# Side-chain requirements of a nanobody designed against a DeoR family regulator

A binder for a small, highly charged protein faces a problem of solvation: it must bury enough surface to form a complex without leaving polar groups stripped of water and short of partners. The target here, a DeoR family transcriptional regulator from Haloarcula (possibly one domain of it), mixes many acidic and basic residues with nonpolar ones.

Target sequence: MTKWTSRDKIWNTALKKTDEIRPEAFAHAIGVSERTARDCLETMHESGVLSKQGGKGREPAVYSSLVDHPEAAE

Starting nanobody: QVKLQESGGGLVQPGGSLRLSCASSVPIFILNEMGWYRQAPGKQRELVAGISRDGGTTYADSVKGRFTISRDDAKNTVFLQMNSLTTEDTAVYYCNALLRLKSGAPAYWGQGTQVTVSS

Predicted starting complex, target first:
């Protein structure tokens, strides 16, 4: 079994979340650095799989999954 | 934006082999389906091979037994192994992916890679 990288953990976990993804709490919950989580979540937003609120000026970014994950419905 | 980039095309003699690659900007395990289409001059684009998230494969009748689609999730890449090529296989080959979003199921396309089978 191939060990997941931090990126793998972030992608797999974030897309399955049904509620808001707050980068600091999210990083802590899955055991990755906050910097890695922030960078990866932003990349996921730029790829069109997460929505983003905030992140302007001093407002913290909050993300949500846009993917209709097969584990939930298919 | 999901981005797909094909590679591996080129000029090859009849009977030869080529392996096409399609690299994804996102992990391919999130994509519901990926596949290869081709379009020869003056013809409509046709499905060549498809692979689903669960590993099911589909092939056009004209390529069965000669082409094999596969995926490597660690490399975020889908491959098309093309054997026993004939001049009828000459076309631009396009990678395609389908992603189901809550708002719809958009399809994404690569820019294409030319395969030319000629003596």
């Amino acid at each position: 079994m191939t060990k997941w990288t931090s990126r793998d953990k972030i992608w797999n976990t974030a897309l399955k979340k049904t509620d808001e993804i707050r980068p600091e709490a999210f990083a802590h919950a899955i055991g990755v650095s906050e910097r890695t989580a922030r960078d990866c979540l932003e990349t996921m937003h730029e790829s069109g799989v997460l929505s983003k609120q905030g992140g302007k000026g001093r407002e913290p970014a909050v993300y949500s999954s846009l993917v209709d994950h097969p584990e939930a419905a298919e | 934006q999901v981005k797909l980039q094909e590679s591996g095309g080129g000029l090859v003699q009849p009977g030869g082999s080529l392996r096409l690659s399609c690299a994804s900007s996102v992990p391919i395990f999130i994509l519901n389906e990926m596949g290869w289409y081709r379009q020869a001059p003056g013809k409509q684009r046709e499905l060549v091979a498809g692979i689903s998230r669960d590993g099911g494969t589909t092939y056009a009748d004209s390529v069965k037994g000669r082409f094999t689609i596969s995926r490597d999730d660690a490399k975020n890449t889908v491959f098309l192994q093309m054997n026993s090529l004939t001049t009828e296989d000459t076309a631009v080959y396009y990678c395609n992916a389908l992603l189901r979003l809550k708002s719809g199921a958009p399809a994404y396309w690569g820019q294409g890679t030319q395969v030319t089978v000629s003596s």

All structures and binding effects described here are predicted by computation, and none has been measured. Each mutant is made from, and compared with, the best design so far, termed the parent sequence. Substitutions are always in the binder, whose three recognition loops are CDR1, CDR2 and CDR3. Numbering is sequential along each chain and follows no antibody scheme.

## 1. Val26Thr

Val26Thr exchanges a methyl group for a hydroxyl in CDR1. The starting nanobody cannot be placed reliably on the target, so the valine has no assignable contacts. The model suggests that the substitution leaves affinity lower than before. The mutant also lacks a dependable pose, and the loss goes unexplained.

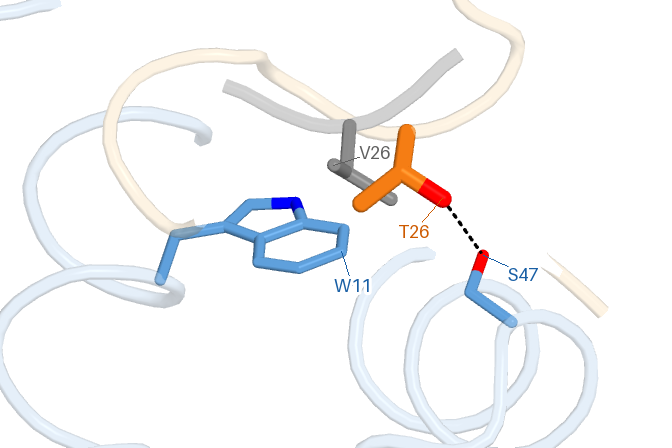
Val26Thr, with the old side chain in gray, the new in orange, and target Trp11 and Ser47 in blue. Here and below, any dashes link polar atoms that lie close in one sampled model; some don't hold up in repeat predictions, and the text doesn't count them.

## 2. Pro27Gly, Arg100Tyr and Leu101Arg

Pro27Gly frees the CDR1 backbone, while Arg100Tyr and Leu101Arg add a ring and shift a positive charge along CDR3. The original contacts are unknown. After these substitutions, the binder is expected to show a loss in affinity. No binding geometry emerges, and the three effects cannot be separated.

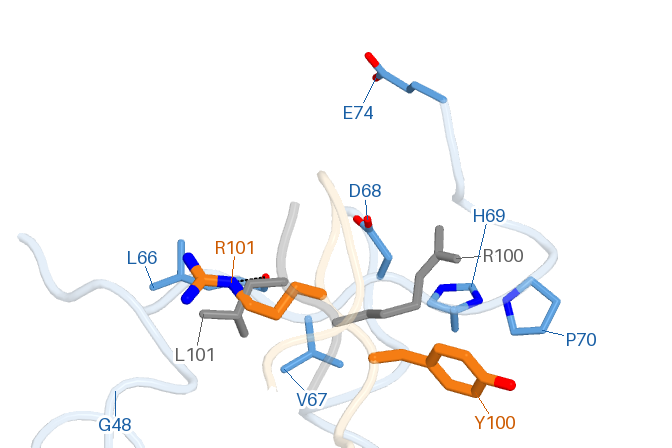
Leu101Arg and Arg100Tyr with target Gly48, Leu66, Val67, Asp68, His69, Pro70 and Glu74.

## 3. Phe29Gln, Ile30Asn and Leu101Val

Phe29Gln and Ile30Asn put amides into CDR1, and Leu101Val shortens a CDR3 side chain, all at positions without established partners. With these substitutions, predicted affinity will probably decrease. The pose remains uncertain, so lost hydrophobic surface is only a tentative explanation.

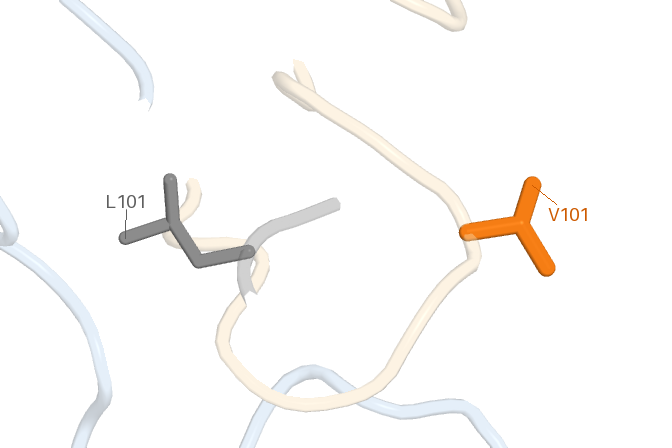
Leu101Val, with the old binder superposed on the new pose and no target residue close enough to draw.

## 4. Ser52Ala

Ser52Ala removes a CDR2 hydroxyl whose contacts are likewise undefined. Carrying it, the binder forms a modelled interaction that roughly matches that of the parent sequence. Its placement is still unresolved, and the starting sequence is retained.

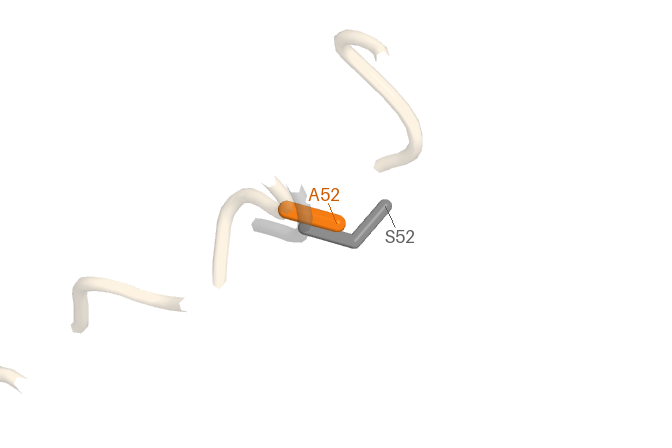
Ser52Ala, with no target residue close enough to draw.

## 5. Leu31Phe, Leu98Gly and Leu101Phe

Three leucines without assignable contacts change together: Leu31Phe in CDR1, and Leu98Gly and Leu101Phe in CDR3. For this mutant, the predicted association is favored over that of the parent sequence, and all three substitutions are carried forward.

A defined pose now appears, in which binder Phe101 rests against target Val49, Leu66 and Val67. Neither Phe31 nor Gly98 keeps steady contact with the target. Covering an aliphatic patch with a phenyl ring plausibly contributes, but the other substitutions may reshape the loops, so the gain belongs to the set.

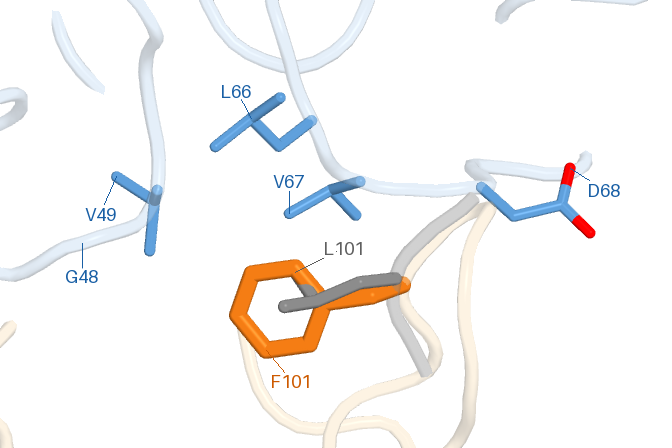
Leu101Phe with target Gly48, Val49, Leu66, Val67 and Asp68.

## 6. Val26Gly, Arg53His and Phe101Arg

Val26Gly removes a CDR1 side chain lying against target Trp11, and Arg53His alters a CDR2 residue that grazes target His69, Pro70 and Glu71. Phe101Arg replaces the ring on the aliphatic patch. The model suggests that together they leave affinity far lower than before. The defined pose is lost. Placing a charge on nonpolar surface is a likely cost, although it is not isolated here.

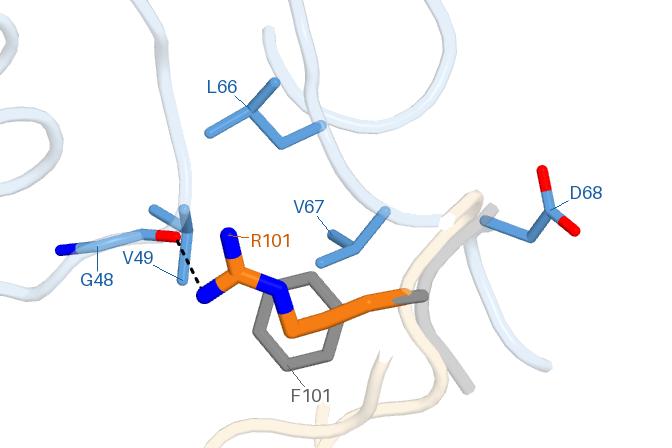
Phe101Arg with target Gly48, Val49, Leu66, Val67 and Asp68.

## 7. Leu99Tyr

Leu99Tyr introduces a phenol where the CDR3 leucine meets target Val67. After this substitution, the binder is predicted to show a large loss in affinity. No reliable complex remains, perhaps because a rigid ring cannot fit the space occupied by the smaller, branched leucine.

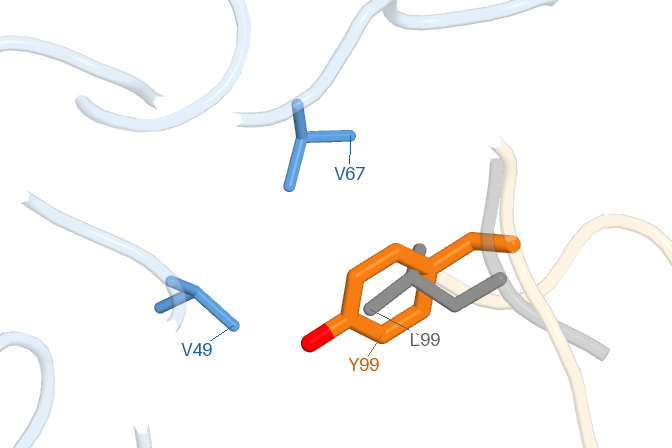
Leu99Tyr with target Val49 and Val67.

## 8. Phe101Thr

Phe101Thr puts a small polar residue in place of the ring covering target Val49, Leu66 and Val67. In this event, computed affinity will probably fall steeply. The mutant has no settled pose. Threonine is presumably too short and too polar to cover the patch.

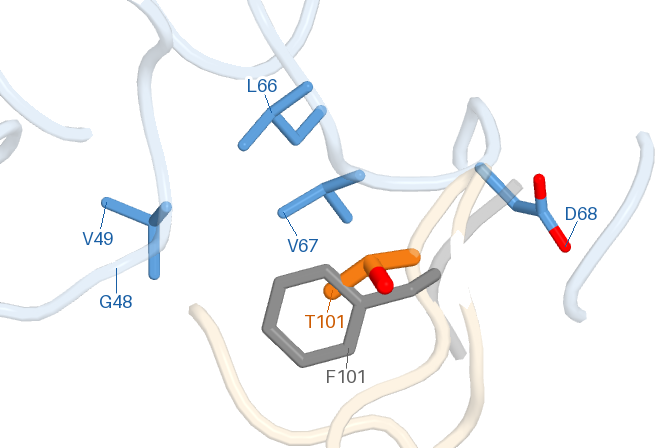
Phe101Thr with target Gly48, Val49, Leu66, Val67 and Asp68.

## 9. Phe101Trp

Phe101Trp enlarges the ring that contacts the same three target residues. Carrying it, the binder forms a predicted interaction much weaker than that of the parent sequence. The pose becomes uncertain. Aromatic character alone seems insufficient, and the indole may exceed the available space.

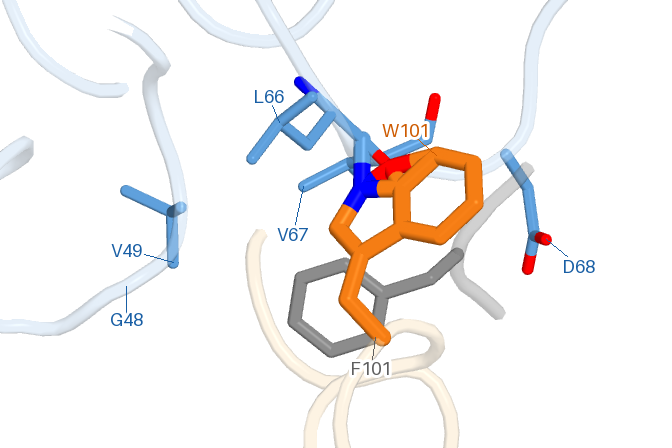
Phe101Trp with target Gly48, Val49, Leu66, Val67 and Asp68.

## 10. Phe101Met

Phe101Met exchanges the ring on the aliphatic patch for a thioether chain. For this mutant, the modelled association is about on par with that of the parent sequence, which keeps phenylalanine. Binder Met101 contacts only target Leu66. A flexible nonpolar residue of similar length can apparently stand in for the ring despite touching less of the patch.

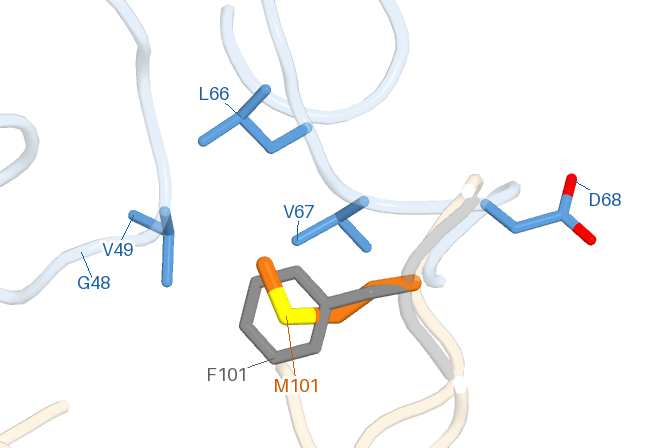
Phe101Met with target Gly48, Val49, Leu66, Val67 and Asp68.

## 11. Pro27Leu, Arg53Leu and Phe101Ile

Pro27Leu replaces a CDR1 proline resting on target Trp11, Arg53Leu removes the charge beside target His69, Pro70 and Glu71, and Phe101Ile offers the aliphatic patch a β-branched residue. The model suggests that the combination leaves affinity much lower than before. The binder can no longer be placed with confidence. Isoleucine may lack the necessary reach, but either accompanying substitution could also be responsible.

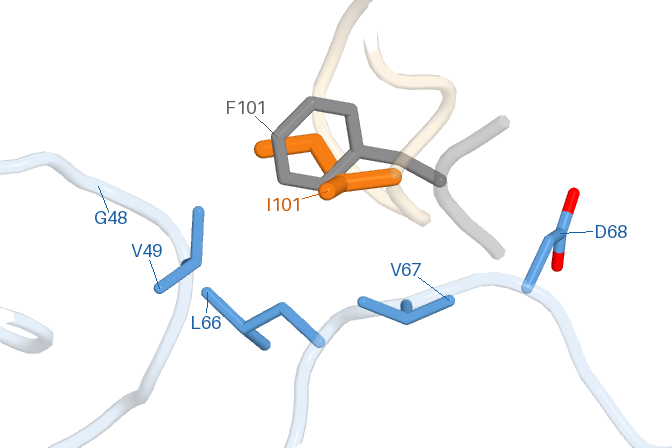
Phe101Ile with target Gly48, Val49, Leu66, Val67 and Asp68.

## 12. Arg53Val

Arg53Val changes only the CDR2 arginine that brushes target His69, Pro70 and Glu71. After it, the binder is expected to show a large loss in affinity. The pose is no longer defined, which such light contacts do not readily explain. Arginine may supply longer-range attraction to the acidic target, or valine may distort the loop.

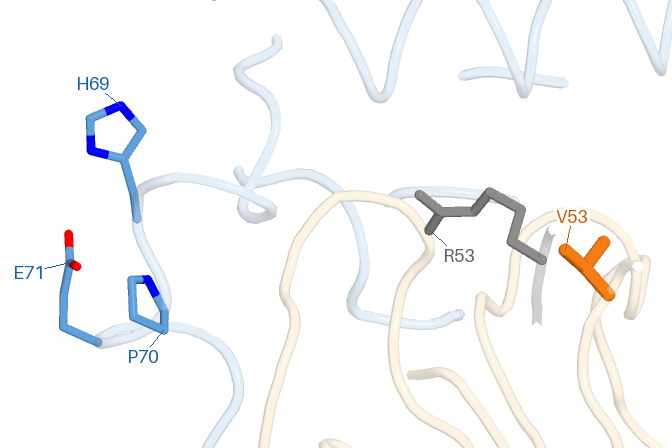
Arg53Val with target His69, Pro70 and Glu71.

## 13. Leu99Phe

Leu99Phe replaces the leucine against target Val67 with a purely hydrocarbon ring. With this substitution, predicted affinity will probably decrease sharply. No dependable pose results. Since phenylalanine and tyrosine behave alike, ring bulk or shape is a likelier cause than the tyrosine hydroxyl.

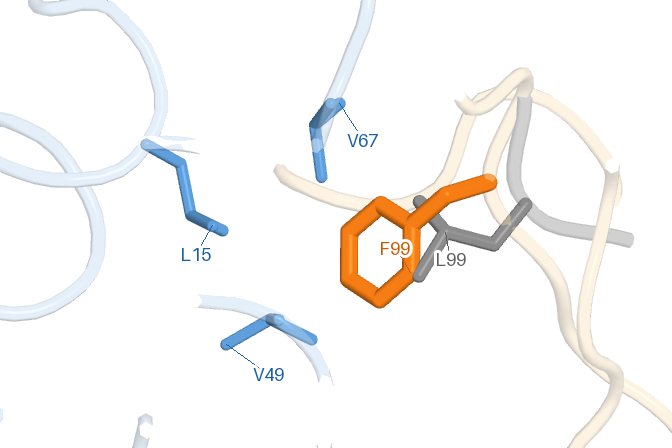
Leu99Phe with target Leu15, Val49 and Val67.

## 14. Ala105Tyr

Ala105Tyr adds a large aromatic side chain at a CDR3 position with no persistent target contact. Carrying it, the binder forms a predicted interaction far stronger than that of the parent sequence, and the substitution is kept. Binder Tyr105 makes no steady contact either, so direct packing does not explain the gain. It may help hold CDR3 in a conformation suited to binding.

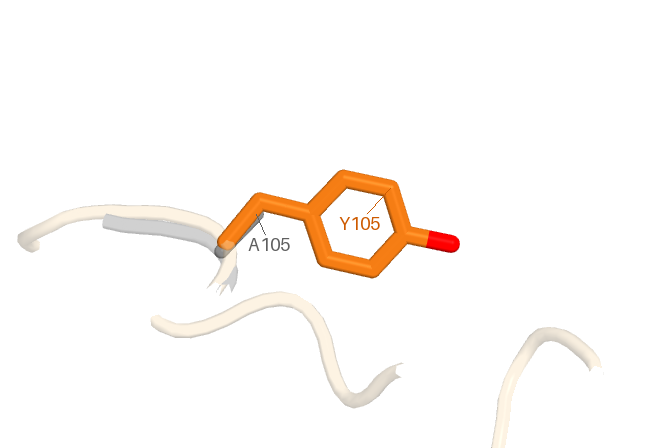
Ala105Tyr, with no target residue close enough to draw.

## 15. Asn32Asp

Asn32Asp converts an amide to a carboxylate at a CDR1 position that does not consistently touch the target. For this mutant, the computed association is disfavored relative to the parent sequence. The aspartate also finds no lasting partner. Contacts therefore offer no explanation, although repulsion from the negatively charged target is possible.

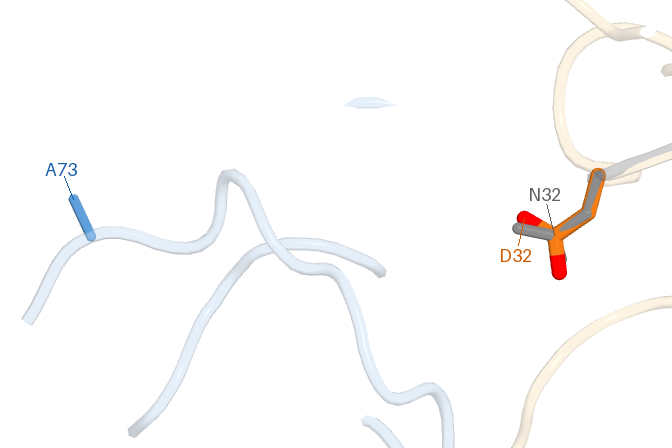
Asn32Asp with target Ala73.

## 16. Arg100Asp

Arg100Asp reverses the charge of a CDR3 residue that lies against target Asp68 and shares a backbone-to-backbone hydrogen bond with it. The model suggests that the reversal leaves affinity far lower than before. The complex loses its defined geometry. Aspartate could in principle make the same backbone bond, so repulsion between neighboring carboxylates is a reasonable inference.

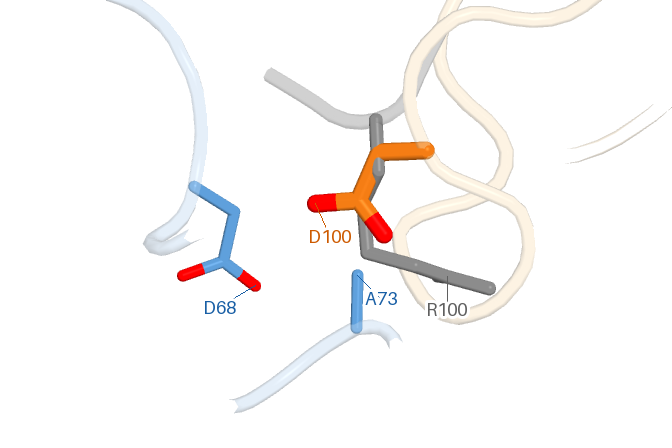
Arg100Asp, with the mutant superposed on the earlier design's pose, beside target Asp68 and Ala73.

## 17. Ile30Met

Ile30Met places an unbranched chain where the CDR1 isoleucine contacts target Trp11 and Leu15. After this substitution, the binder is predicted to show a severe loss in affinity. Its position on the target becomes unclear. Both residues are nonpolar, which suggests that this helical surface needs the compact, less flexible shape of isoleucine.

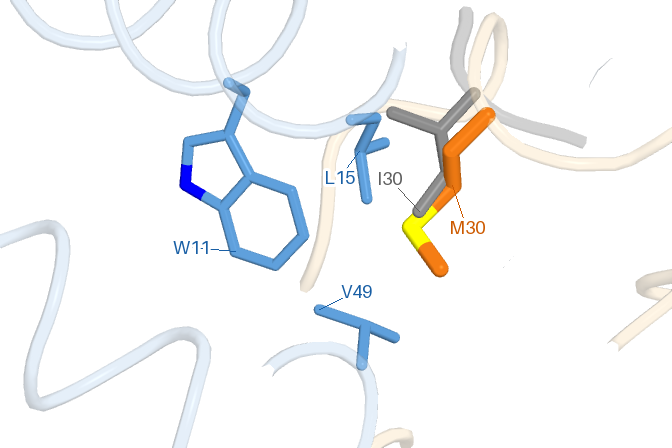
Ile30Met with target Trp11, Leu15 and Val49.

## 18. Asn32Ser, Arg53Tyr and Phe101Ile

Asn32Ser changes a residue without steady contacts, and Arg53Tyr one that now only skims target Pro70. Phe101Ile replaces a ring that, in this parent sequence, covers target Gly48, Val49, Leu66 and Val67. With all three, modelled affinity will probably drop steeply. No reliable pose survives. Both Ile101 mutants also lose Arg53, whose replacement by valine is damaging alone, so isoleucine cannot be singled out.

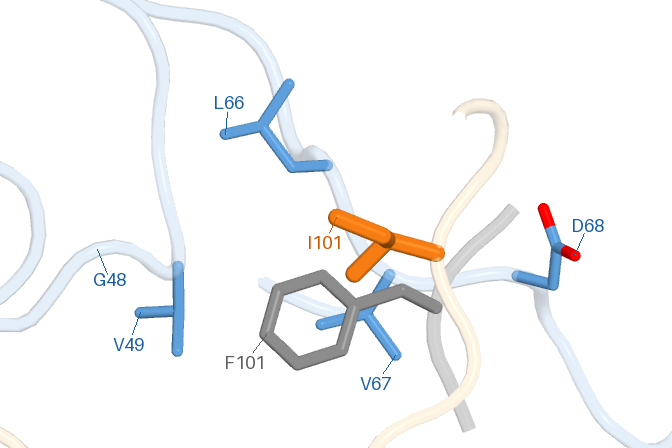
Phe101Ile with target Gly48, Val49, Leu66, Val67 and Asp68.

## 19. Pro106Gln

Pro106Gln replaces a CDR3 proline that has no stable contact with the target. For this mutant, the predicted association is favored over that of the parent sequence, and the substitution is retained. The glutamine gains no steady contact that would explain the result. Releasing the proline's backbone constraint may let the loop settle more comfortably.

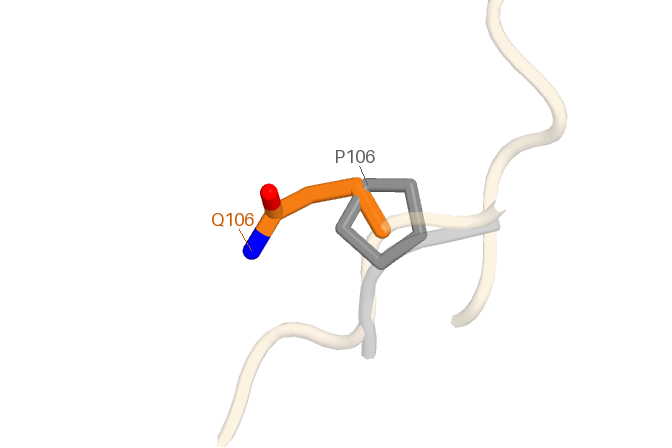
Pro106Gln, with no target residue close enough to draw.

## The resulting design and the preferences of the site

The best design overall carries Leu31Phe, Leu98Gly, Leu101Phe, Ala105Tyr and Pro106Gln. It is predicted to bind far better than the starting nanobody, although its interface is modelled with only moderate confidence.

Final sequence: QVKLQESGGGLVQPGGSLRLSCASSVPIFIFNEMGWYRQAPGKQRELVAGISRDGGTTYADSVKGRFTISRDDAKNTVFLQMNSLTTEDTAVYYCNAGLRFKSGYQAYWGQGTQVTVSS

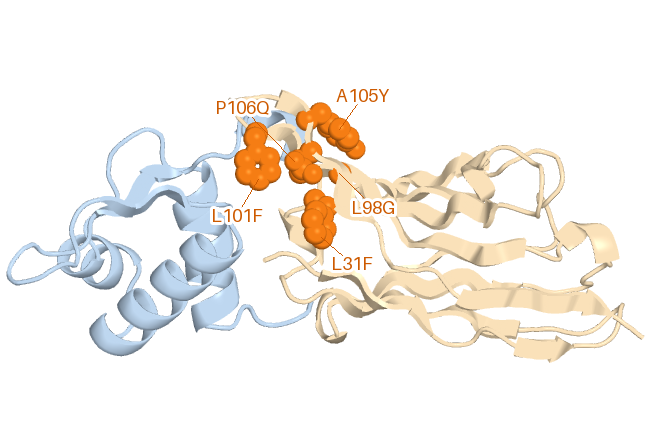
The whole final complex, with the target in pale blue, the binder in pale orange, and side chains that differ from the start as orange spheres.

The predictions favor a binder that covers two nonpolar areas with closely fitted side chains. The first centers on target Trp11, in a helix, and receives binder Val26, Pro27, Phe29 and Ile30. Pro27 also meets target Arg7, Phe29 reaches target Trp4, Asp8 and Asn12, and Ile30 touches target Leu15. The clearest preference here is for isoleucine over methionine at position 30.

The second area, target Val49, Leu66 and Val67, receives CDR3. The predictions favor leucine over phenylalanine or tyrosine at binder position 99, and phenylalanine or methionine over threonine or tryptophan at 101. Hydrogen bonds border this packing. The backbones of binder Arg100 and Lys102 pair with those of target Asp68 and Leu66, respectively, and Lys102 also bonds to the backbone of target Ser65 while lying along target Leu66, Val67 and Asp68. Binder Gln1, in the framework, adds a backbone bond to target Glu46.

Around these areas, the predictions favor keeping binder Arg53 and Arg100 and avoiding aspartate at positions 32 and 100. They also favor Tyr105 and Gln106, which make no steady contact with the target and may instead shape the loop that does.